User: The target is the thermosome of Thermoplasma acidophilum.

Target sequence: MNGIIVDKEKVHPGMPDVVKDAKIALLDAPLEIKKPEFDTNLRIEDPSMIQKFLAQEENMLREMVDKIKSVGANVVITQKGIDDMAQHYLSRAGIYAVRRVKKSDMDKLAKATGASIVSTIDEISSSDLGTAERVEQVKVGEDYMTFVTGSKNHHHHHH

Starting binder: DEEELEEFIRIERDGNEIILRFPNGEIKLRFKKEDEELIKIIRKALNRAARYLARRARKEEDESEEERRERIFYRMKRFAKFLAEKFNLEIEIE

Modelled complex:
């Protein structure tokens, strides 16, 4: 069997169970927002400030997912966390995602798929993506895991 | 005004607590002392946030009702955490 098993399941039930012809984004970056920086005179009585707060959060997460989608990724594997709203946007985009993947597995995936591990989402490009024939959720005992198969063995130079 | 909120979100006050009840969870904000003015302000902010989110959630065509409720609960949780930190409230999330 030529594949890598990652001991993490897809982060959202609406994500596909199987992705064929996978284009894999490997991230050492969270799909999370930092707490909004509001000054000390934020007035929560003001409806427009509440709406701006909520819209800003949504826009920041949507932009991250849109960037990942724009470079052609249909699988996201990150060492860091994925915010619940980012999980929602990834699921609606048809992107299979797993979070909190350990560094040793990230390194194996980069080598096997040809992906470059990206630490700044805004800088991702299509050339950073790895390839595999199949990425799927599998049940191993009572746990669900991610199985990556048909990735290229990255032992030679071409391009 | 109350139409969309009462469908699946209830925001109640019980003494020094504001309780947000959802079909899939509950958020409690506990004030350290009874500050009627602050409790009223926080409750009003929570109601406004809930209304805003309920309105936006209805615009997504491919979303299931359960997905919509999860998204709204998540967004209210983040806003409640922000308020709890900003105003030094105790927060409990089920």
């Amino acid at each position: 069997m030529n594949g890598i098993i990652v001991d993490k399941e897809k982060v959202h039930p609406g994500m596909p169970d199987v992705v064929k012809d996978a284009k894999i984004a490997l991230l050492d970056a969270p799909l999370e927002i930092k707490k909004p920086e509001f000054d000390t005179n934020l007035r929560i009585e003001d409806p427009s400030m509440i709406q701006k707060f909520l819209a800003q959060e949504e826009n920041m997460l949507r932009e991250m997912v849109d960037k990942i989608k724009s470079v052609g990724a249909n699988v996201v594997i990150t060492q860091k966390g994925i915010d619940d709203m980012a999980q929602h946007y990834l699921s609606r985009a048809g992107i299979y995602a797993v979070r909190r993947v350990k560094k040793s597995d990230m390194d194996k995936l980069a080598k096997a798929t040809g992906a470059s591990i990206v630490s700044t989402i805004d800088e991702i490009s299509s050339s950073d993506l790895g390839t595999a024939e199949r990425v799927e959720q599998v049940k191993v005992g009572e746990d669900y895991m991610t199985f990556v198969t048909g990735s290229k063995n990255h032992h030679h130079h071409h391009h | 005004d109350e139409e969309e909120l009462e469908e699946f979100i209830r925001i109640e006050r019980d003494g020094n607590e504001i309780i947000l009840r959802f079909p899939n969870g509950e958020i409690k904000l506990r004030f350290k002392k009874e500050d009627e003015e602050l409790i009223k302000i926080i409750r009003k902010a929570l109601n406004r946030a809930a209304r805003y989110l309920a309105r936006r959630a209805r615009k997504e065509e491919d979303e299931s009702e359960e997905e919509r409720r999860e998204r709204i609960f998540y967004r209210m949780k983040r806003f409640a955490k922000f308020l709890a930190e900003k105003f030094n409230l105790e927060i409990e999330i089920e």

Nothing here comes from an assay; the structures and all effects on binding are a model's predictions.

If we swap in R48M, does the binder hold onto the target any differently?

Advisor: Not really; the predicted hold is about the same. Arg48, in the binder's second helix, lies against the target's Pro47 and Ile50 and hydrogen-bonds to the backbone of its Glu45. Methionine keeps the packing and gives up the bond, which suggests the bond adds little. The starting design remains the incumbent.

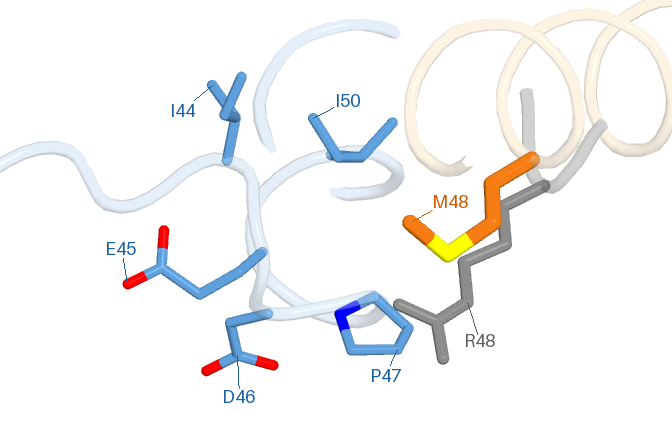
R48M near the target's Glu45, Pro47 and Ile50, with the old side chain gray, the new one orange and target residues blue. In every panel, a dashed line is a polar contact in that particular model; some don't hold up in repeat predictions, and the text doesn't count them.

User: Before I order Y74L, does it hurt binding?

Advisor: No, it is predicted to help. Tyr74, in the binder's third helix, hydrogen-bonds to the target's Asp83 and also touches its Asp84 and Met85. Leucine leaves Asp83, keeps the other contacts and adds the target's His88, so a compact hydrophobic side chain may fit this patch better. The binder's Glu60 and Glu63 also gain salt bridges to the target's Arg62 and Arg92, respectively. Y74L is carried into the new incumbent.

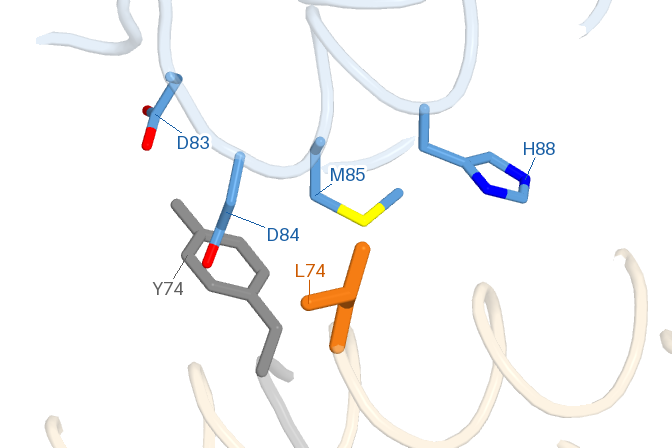
Y74L beside the target's Asp83, Asp84, Met85 and His88.

User: How does L74A compare with the incumbent in affinity?

Advisor: Its predicted affinity falls far short. Alanine still touches the target's Asp84 and Met85 but no longer reaches its His88, and the binder's Glu63 loses hold of the target's Arg92. A lone methyl group probably leaves the patch underfilled. Leu74 stays.

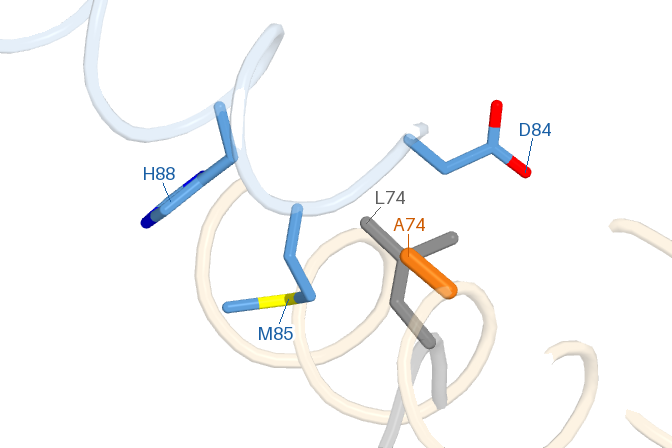
L74A with the target's Asp84, Met85 and His88.

User: Would you expect E63Q to destabilise the complex?

Advisor: Yes, the complex is likely destabilised. Glu63, in the loop before the binder's third helix, forms a salt bridge with the target's Arg92, whereas neutral glutamine only grazes it. The binder's Glu60 also loses its bridges to the target's Arg62 and Arg92. Negative charge appears to help secure this loop, and Glu63 is kept.

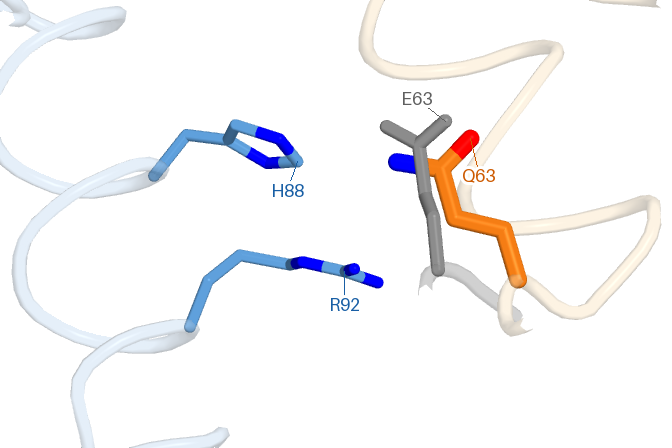
E63Q near the target's His88 and Arg92.

User: Does Y52S change the binder's hold on the target?

Advisor: Not appreciably, in the prediction. Tyr52, in the binder's second helix, rests on the target's Gln51 and Leu54. Serine trades that packing for a hydrogen bond to Gln51. Either the bond compensates or the ring contributes little, and the incumbent is unchanged.

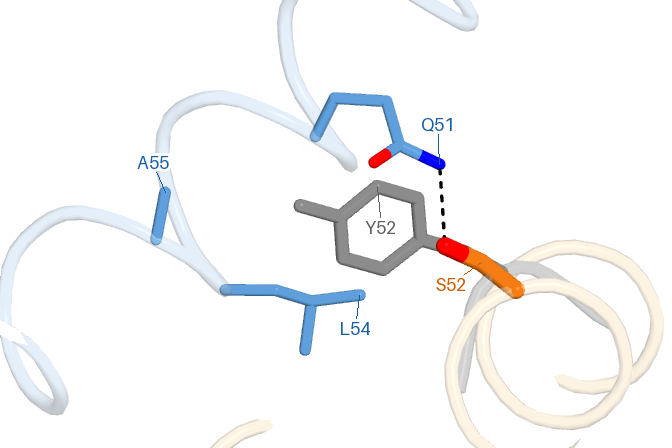
Y52S alongside the target's Gln51, Leu54 and Ala55.

User: Would F79L hurt binding?

Advisor: No, it is predicted to be essentially neutral. Phe79, in the binder's third helix, meets the target's hydrophobic Ile50 and Phe53. Leucine keeps only Phe53, while the binder's Ala45 picks up Ile50 and its Arg48 lets go of it. A smaller hydrophobic residue seems adequate, but with no gain, Phe79 stays.

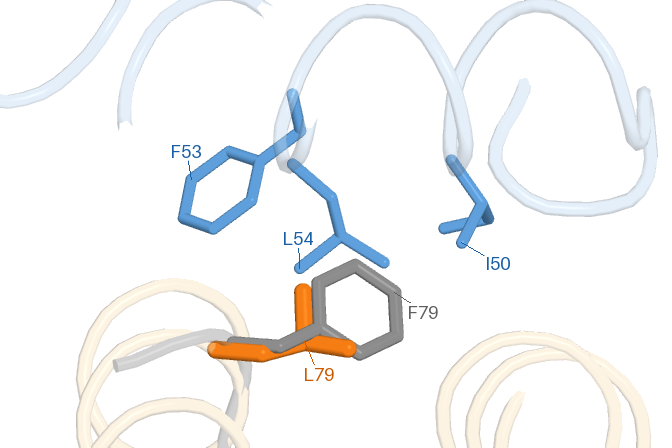
F79L facing the target's Ile50, Phe53 and Leu54.

User: Where does R78K stand against the incumbent in affinity?

Advisor: It matches it closely in the model. Arg78, in the binder's third helix, touches the target's Met85 and forms salt bridges with its Glu57, Asp83 and Asp84. Lysine preserves these, so either long, positive side chain seems to suit this acidic cluster. The incumbent keeps Arg78.

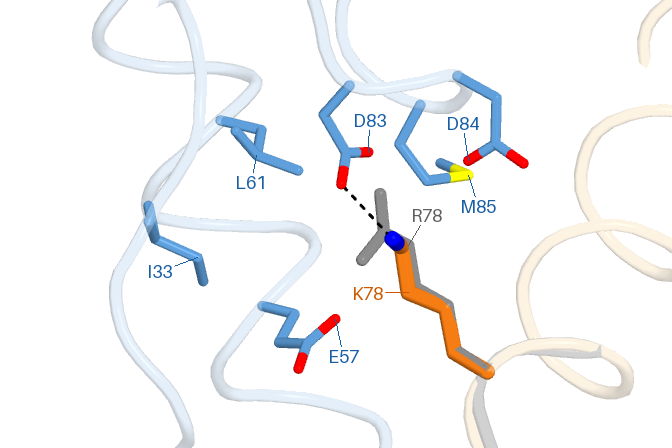
R78K among the target's Glu57, Asp83, Asp84 and Met85.

User: Would you expect I41F to make the complex less stable?

Advisor: No, stability likely stays the same. Ile41, in the binder's second helix, sits against the target's loop residues Ile44 and Glu45, and phenylalanine does likewise. The larger ring finds no new partner, which may be why it brings no benefit. Ile41 stays.

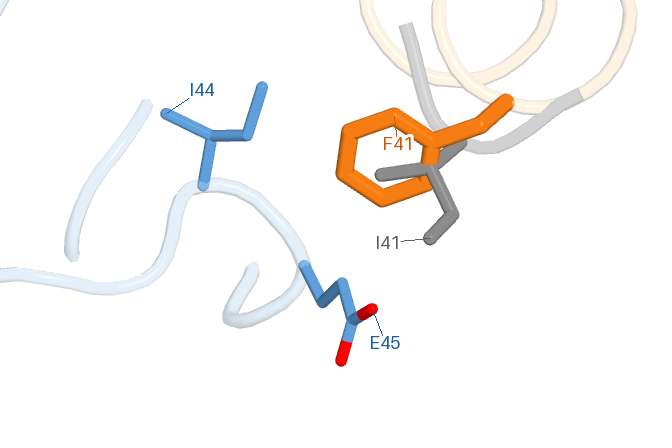
I41F next to the target's Ile44 and Glu45.

User: If we swap in L74V, does the binder hold on any differently?

Advisor: Yes, it is predicted to lose much of its hold. Like alanine, valine keeps the target's Asp84 and Met85 but misses its His88, and the binder's Glu63 again loses its bridge to the target's Arg92. Hydrophobicity alone seems insufficient. Of the residues tried here, only leucine contacts His88, which points to length and shape. It remains in place.

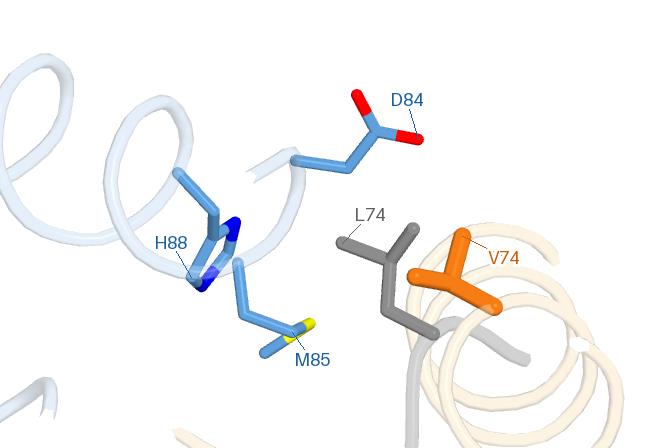
L74V with the target's Asp84, Met85 and His88.

User: Before I order E70T, does it hurt binding?

Advisor: Yes, predicted binding suffers. Glu70, in the binder's third helix, packs against and hydrogen-bonds to the target's His12 and His88. Threonine merely touches His88. It is probably too short to bridge the histidines as the carboxylate does, so Glu70 is retained.

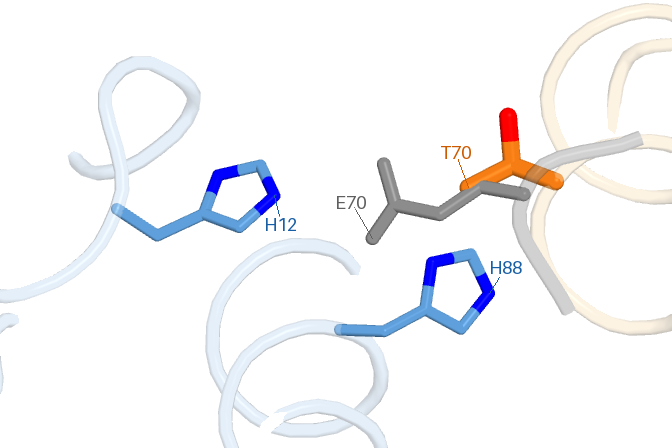
E70T near the target's His12 and His88.

User: How does the affinity of E67M compare with the incumbent's?

Advisor: The two are predicted to be close. Glu67, early in the binder's third helix, lies along the target's Arg92 and forms a salt bridge with it. Methionine keeps only the packing. This charge looks dispensable, perhaps because the binder's Glu63 also pairs with Arg92. The incumbent stands.

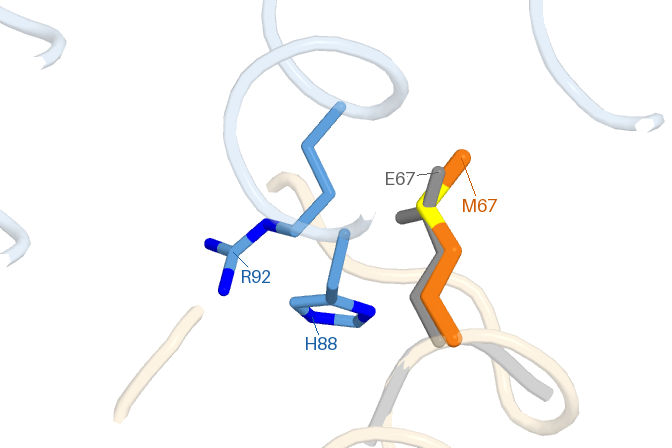
E67M beside the target's His88 and Arg92.

User: Would you expect E70L to destabilise the complex?

Advisor: Yes, that is the likely effect. Leucine cannot make glutamate's hydrogen bonds to the target's His12 and His88, and it finds no lasting contact of its own. The binder's Glu63 and Glu67 also lose interactions with the target's Arg92. Together with threonine, this suggests the position needs a polar group with reach. Glu70 stays.

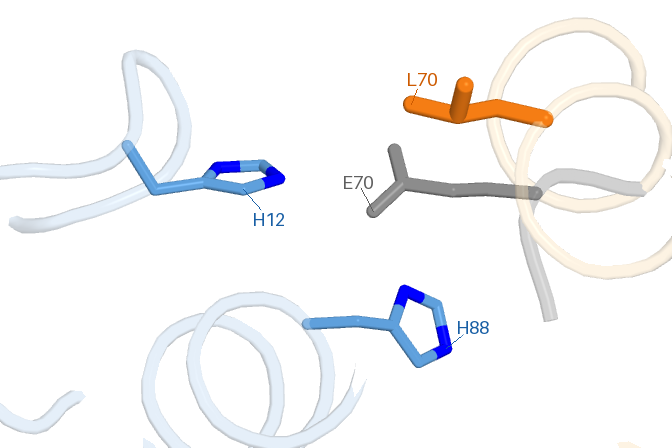
E70L with the target's His12 and His88.

User: Does the binder grip any differently with R78N?

Advisor: Yes, its modelled grip weakens. Asparagine hydrogen-bonds to the target's Glu57, but arginine's salt bridges to the acidic cluster disappear, as does its contact with the target's Met85. Since lysine is tolerated, positive charge on a long side chain is probably what counts. Arg78 is kept.

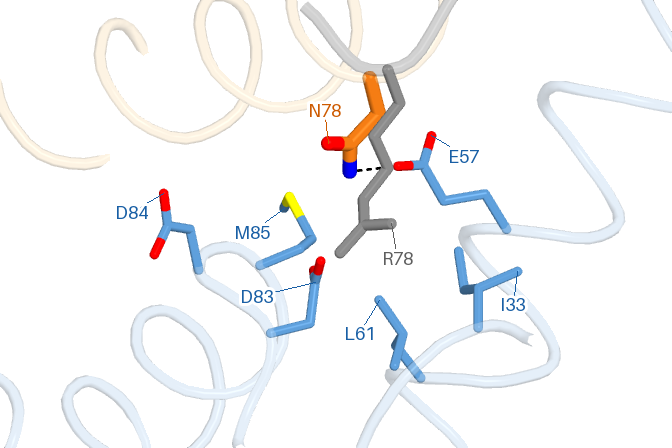
R78N among the target's Glu57, Asp83, Asp84 and Met85.

User: Does K86R hurt binding?

Advisor: No, the predicted effect is essentially neutral. Lys86, late in the binder's third helix, touches the target's Leu42 and hydrogen-bonds to the backbone of its Thr40. Arginine moves that bond to the backbone of Leu42, apparently an even exchange. The incumbent does not change.

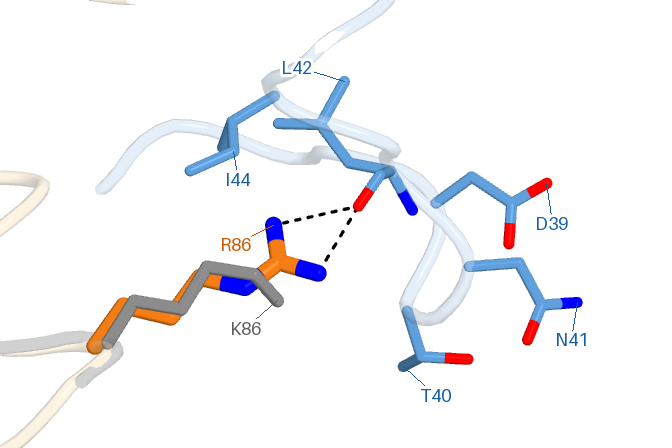
K86R along the target's Thr40, Asn41 and Leu42.

User: How does R48Y compare with the incumbent in affinity?

Advisor: It is predicted to outperform it by a wide margin. Tyrosine gives up arginine's contact with the target's Ile50 and its bond to the target's Glu45 backbone, and rests on Pro47 alone. Aromatic rings often stack well on proline, which may contribute, though the contacts do not explain so large a gain. R48Y joins Y74L in the incumbent.

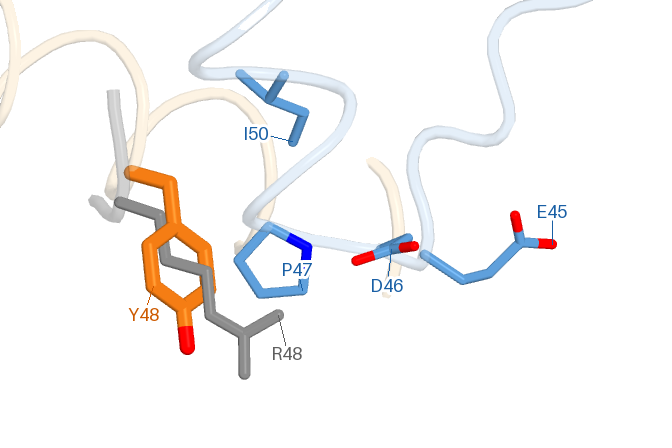
R48Y near the target's Glu45, Pro47 and Ile50.

User: Would you expect Y48M to destabilise the complex?

Advisor: Yes, the complex is likely less stable. Methionine touches the target's Glu45 and Ile50 instead of its Pro47. It also only matched arginine earlier, while touching Pro47, so the advantage seems to come from tyrosine's ring rather than from any contact with the proline or the removal of a charge. Tyr48 stays.

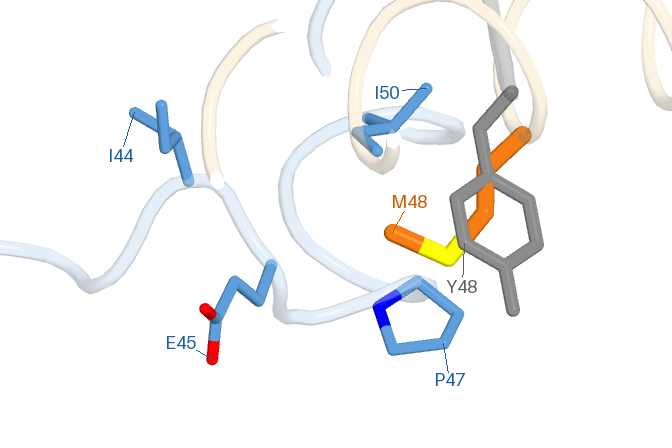
Y48M beside the target's Glu45, Pro47 and Ile50.

User: If we swap in K86Q, does the hold change?

Advisor: Yes, the binder is predicted to hold on better. In this incumbent, Lys86 only brushes the target's Thr40 and Leu42. Glutamine settles against the target's Asn41 and Leu42 and hydrogen-bonds to the Leu42 backbone. Arginine makes that bond too without a gain, so the added Asn41 contact or the neutral amide may be the difference. K86Q is carried forward.

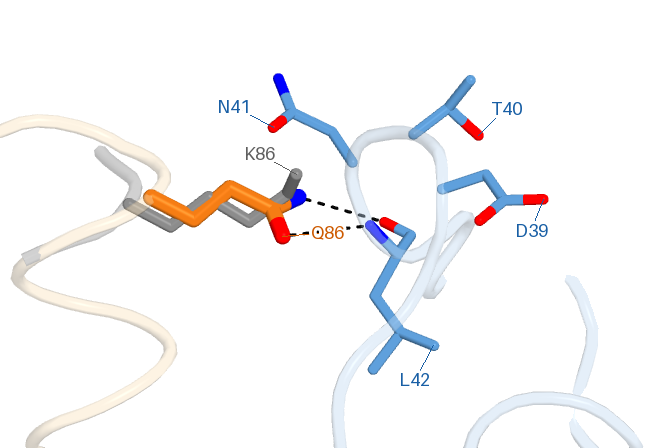
K86Q along the target's Thr40, Asn41 and Leu42.

User: Before I order E67Y, does it hurt binding?

Advisor: No, it is essentially neutral in the prediction. Tyrosine gives up the salt bridge to the target's Arg92 but still lies against it, spreads onto the target's His12, His88 and Ser91, and hydrogen-bonds to Ser91. Meanwhile, the binder's Asp62 loses a backbone hydrogen bond to Arg92. The broader contact brings no net gain, and Glu67 remains.

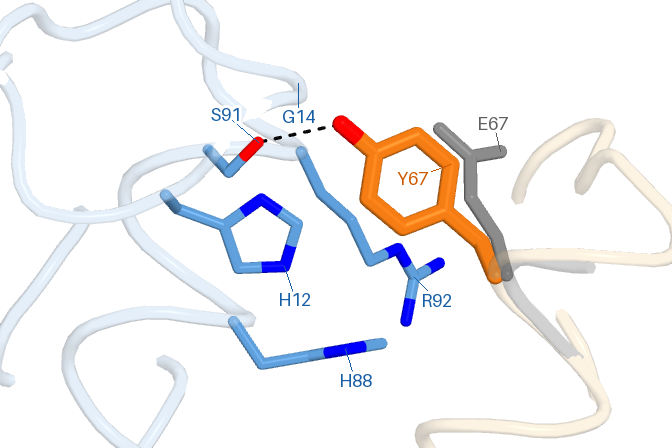
E67Y among the target's His12, His88, Ser91 and Arg92.

User: Which design comes out best overall?

Advisor: The one carrying R48Y + Y74L + K86Q. It is predicted to bind far better than the starting design, with a confidently modelled interface.

Final binder: DEEELEEFIRIERDGNEIILRFPNGEIKLRFKKEDEELIKIIRKALNYAARYLARRARKEEDESEEERRERIFLRMKRFAKFLAEQFNLEIEIE

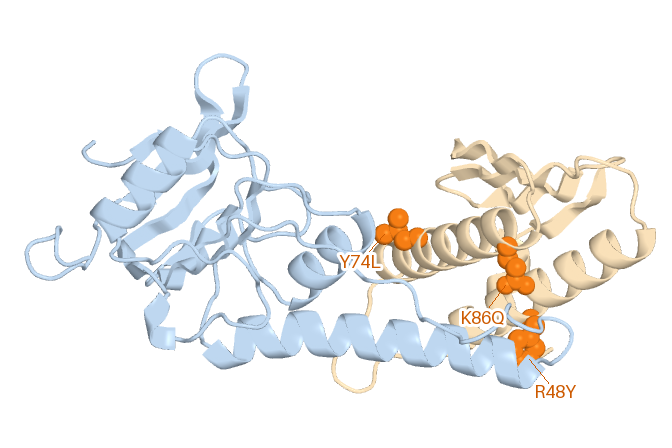
The final complex, with the target pale blue, the binder pale orange and side chains that differ from the start as orange spheres.

User: What does this target want from a binder?

Advisor: The predictions favor leucine at binder position 74, covering the target's Asp84, Met85 and His88. At 48 they favor tyrosine against the target's Pro47; in the final model it also touches Ile50 and hydrogen-bonds to Gln51. At 86 they favor glutamine along the target's Asn41 and Leu42.

They also favor glutamate at 70 for the target's His12 and His88, glutamate at 63 near its Arg92, and arginine or lysine at 78 for the acidic cluster around its Glu57. The binder's Phe82, Leu83 and Phe87 cover the target's hydrophobic Leu42, Ile44 and Phe53, though no step tests them. Binder positions 41, 52, 67 and 79 tolerate the replacements tried, without improving.

Above all, the predictions argue against shrinking the binder's Leu74 to alanine or valine. They also disfavor giving up its ring at 48, or putting the neutral residues tried at 63, 70 and 78 in place of the charged ones.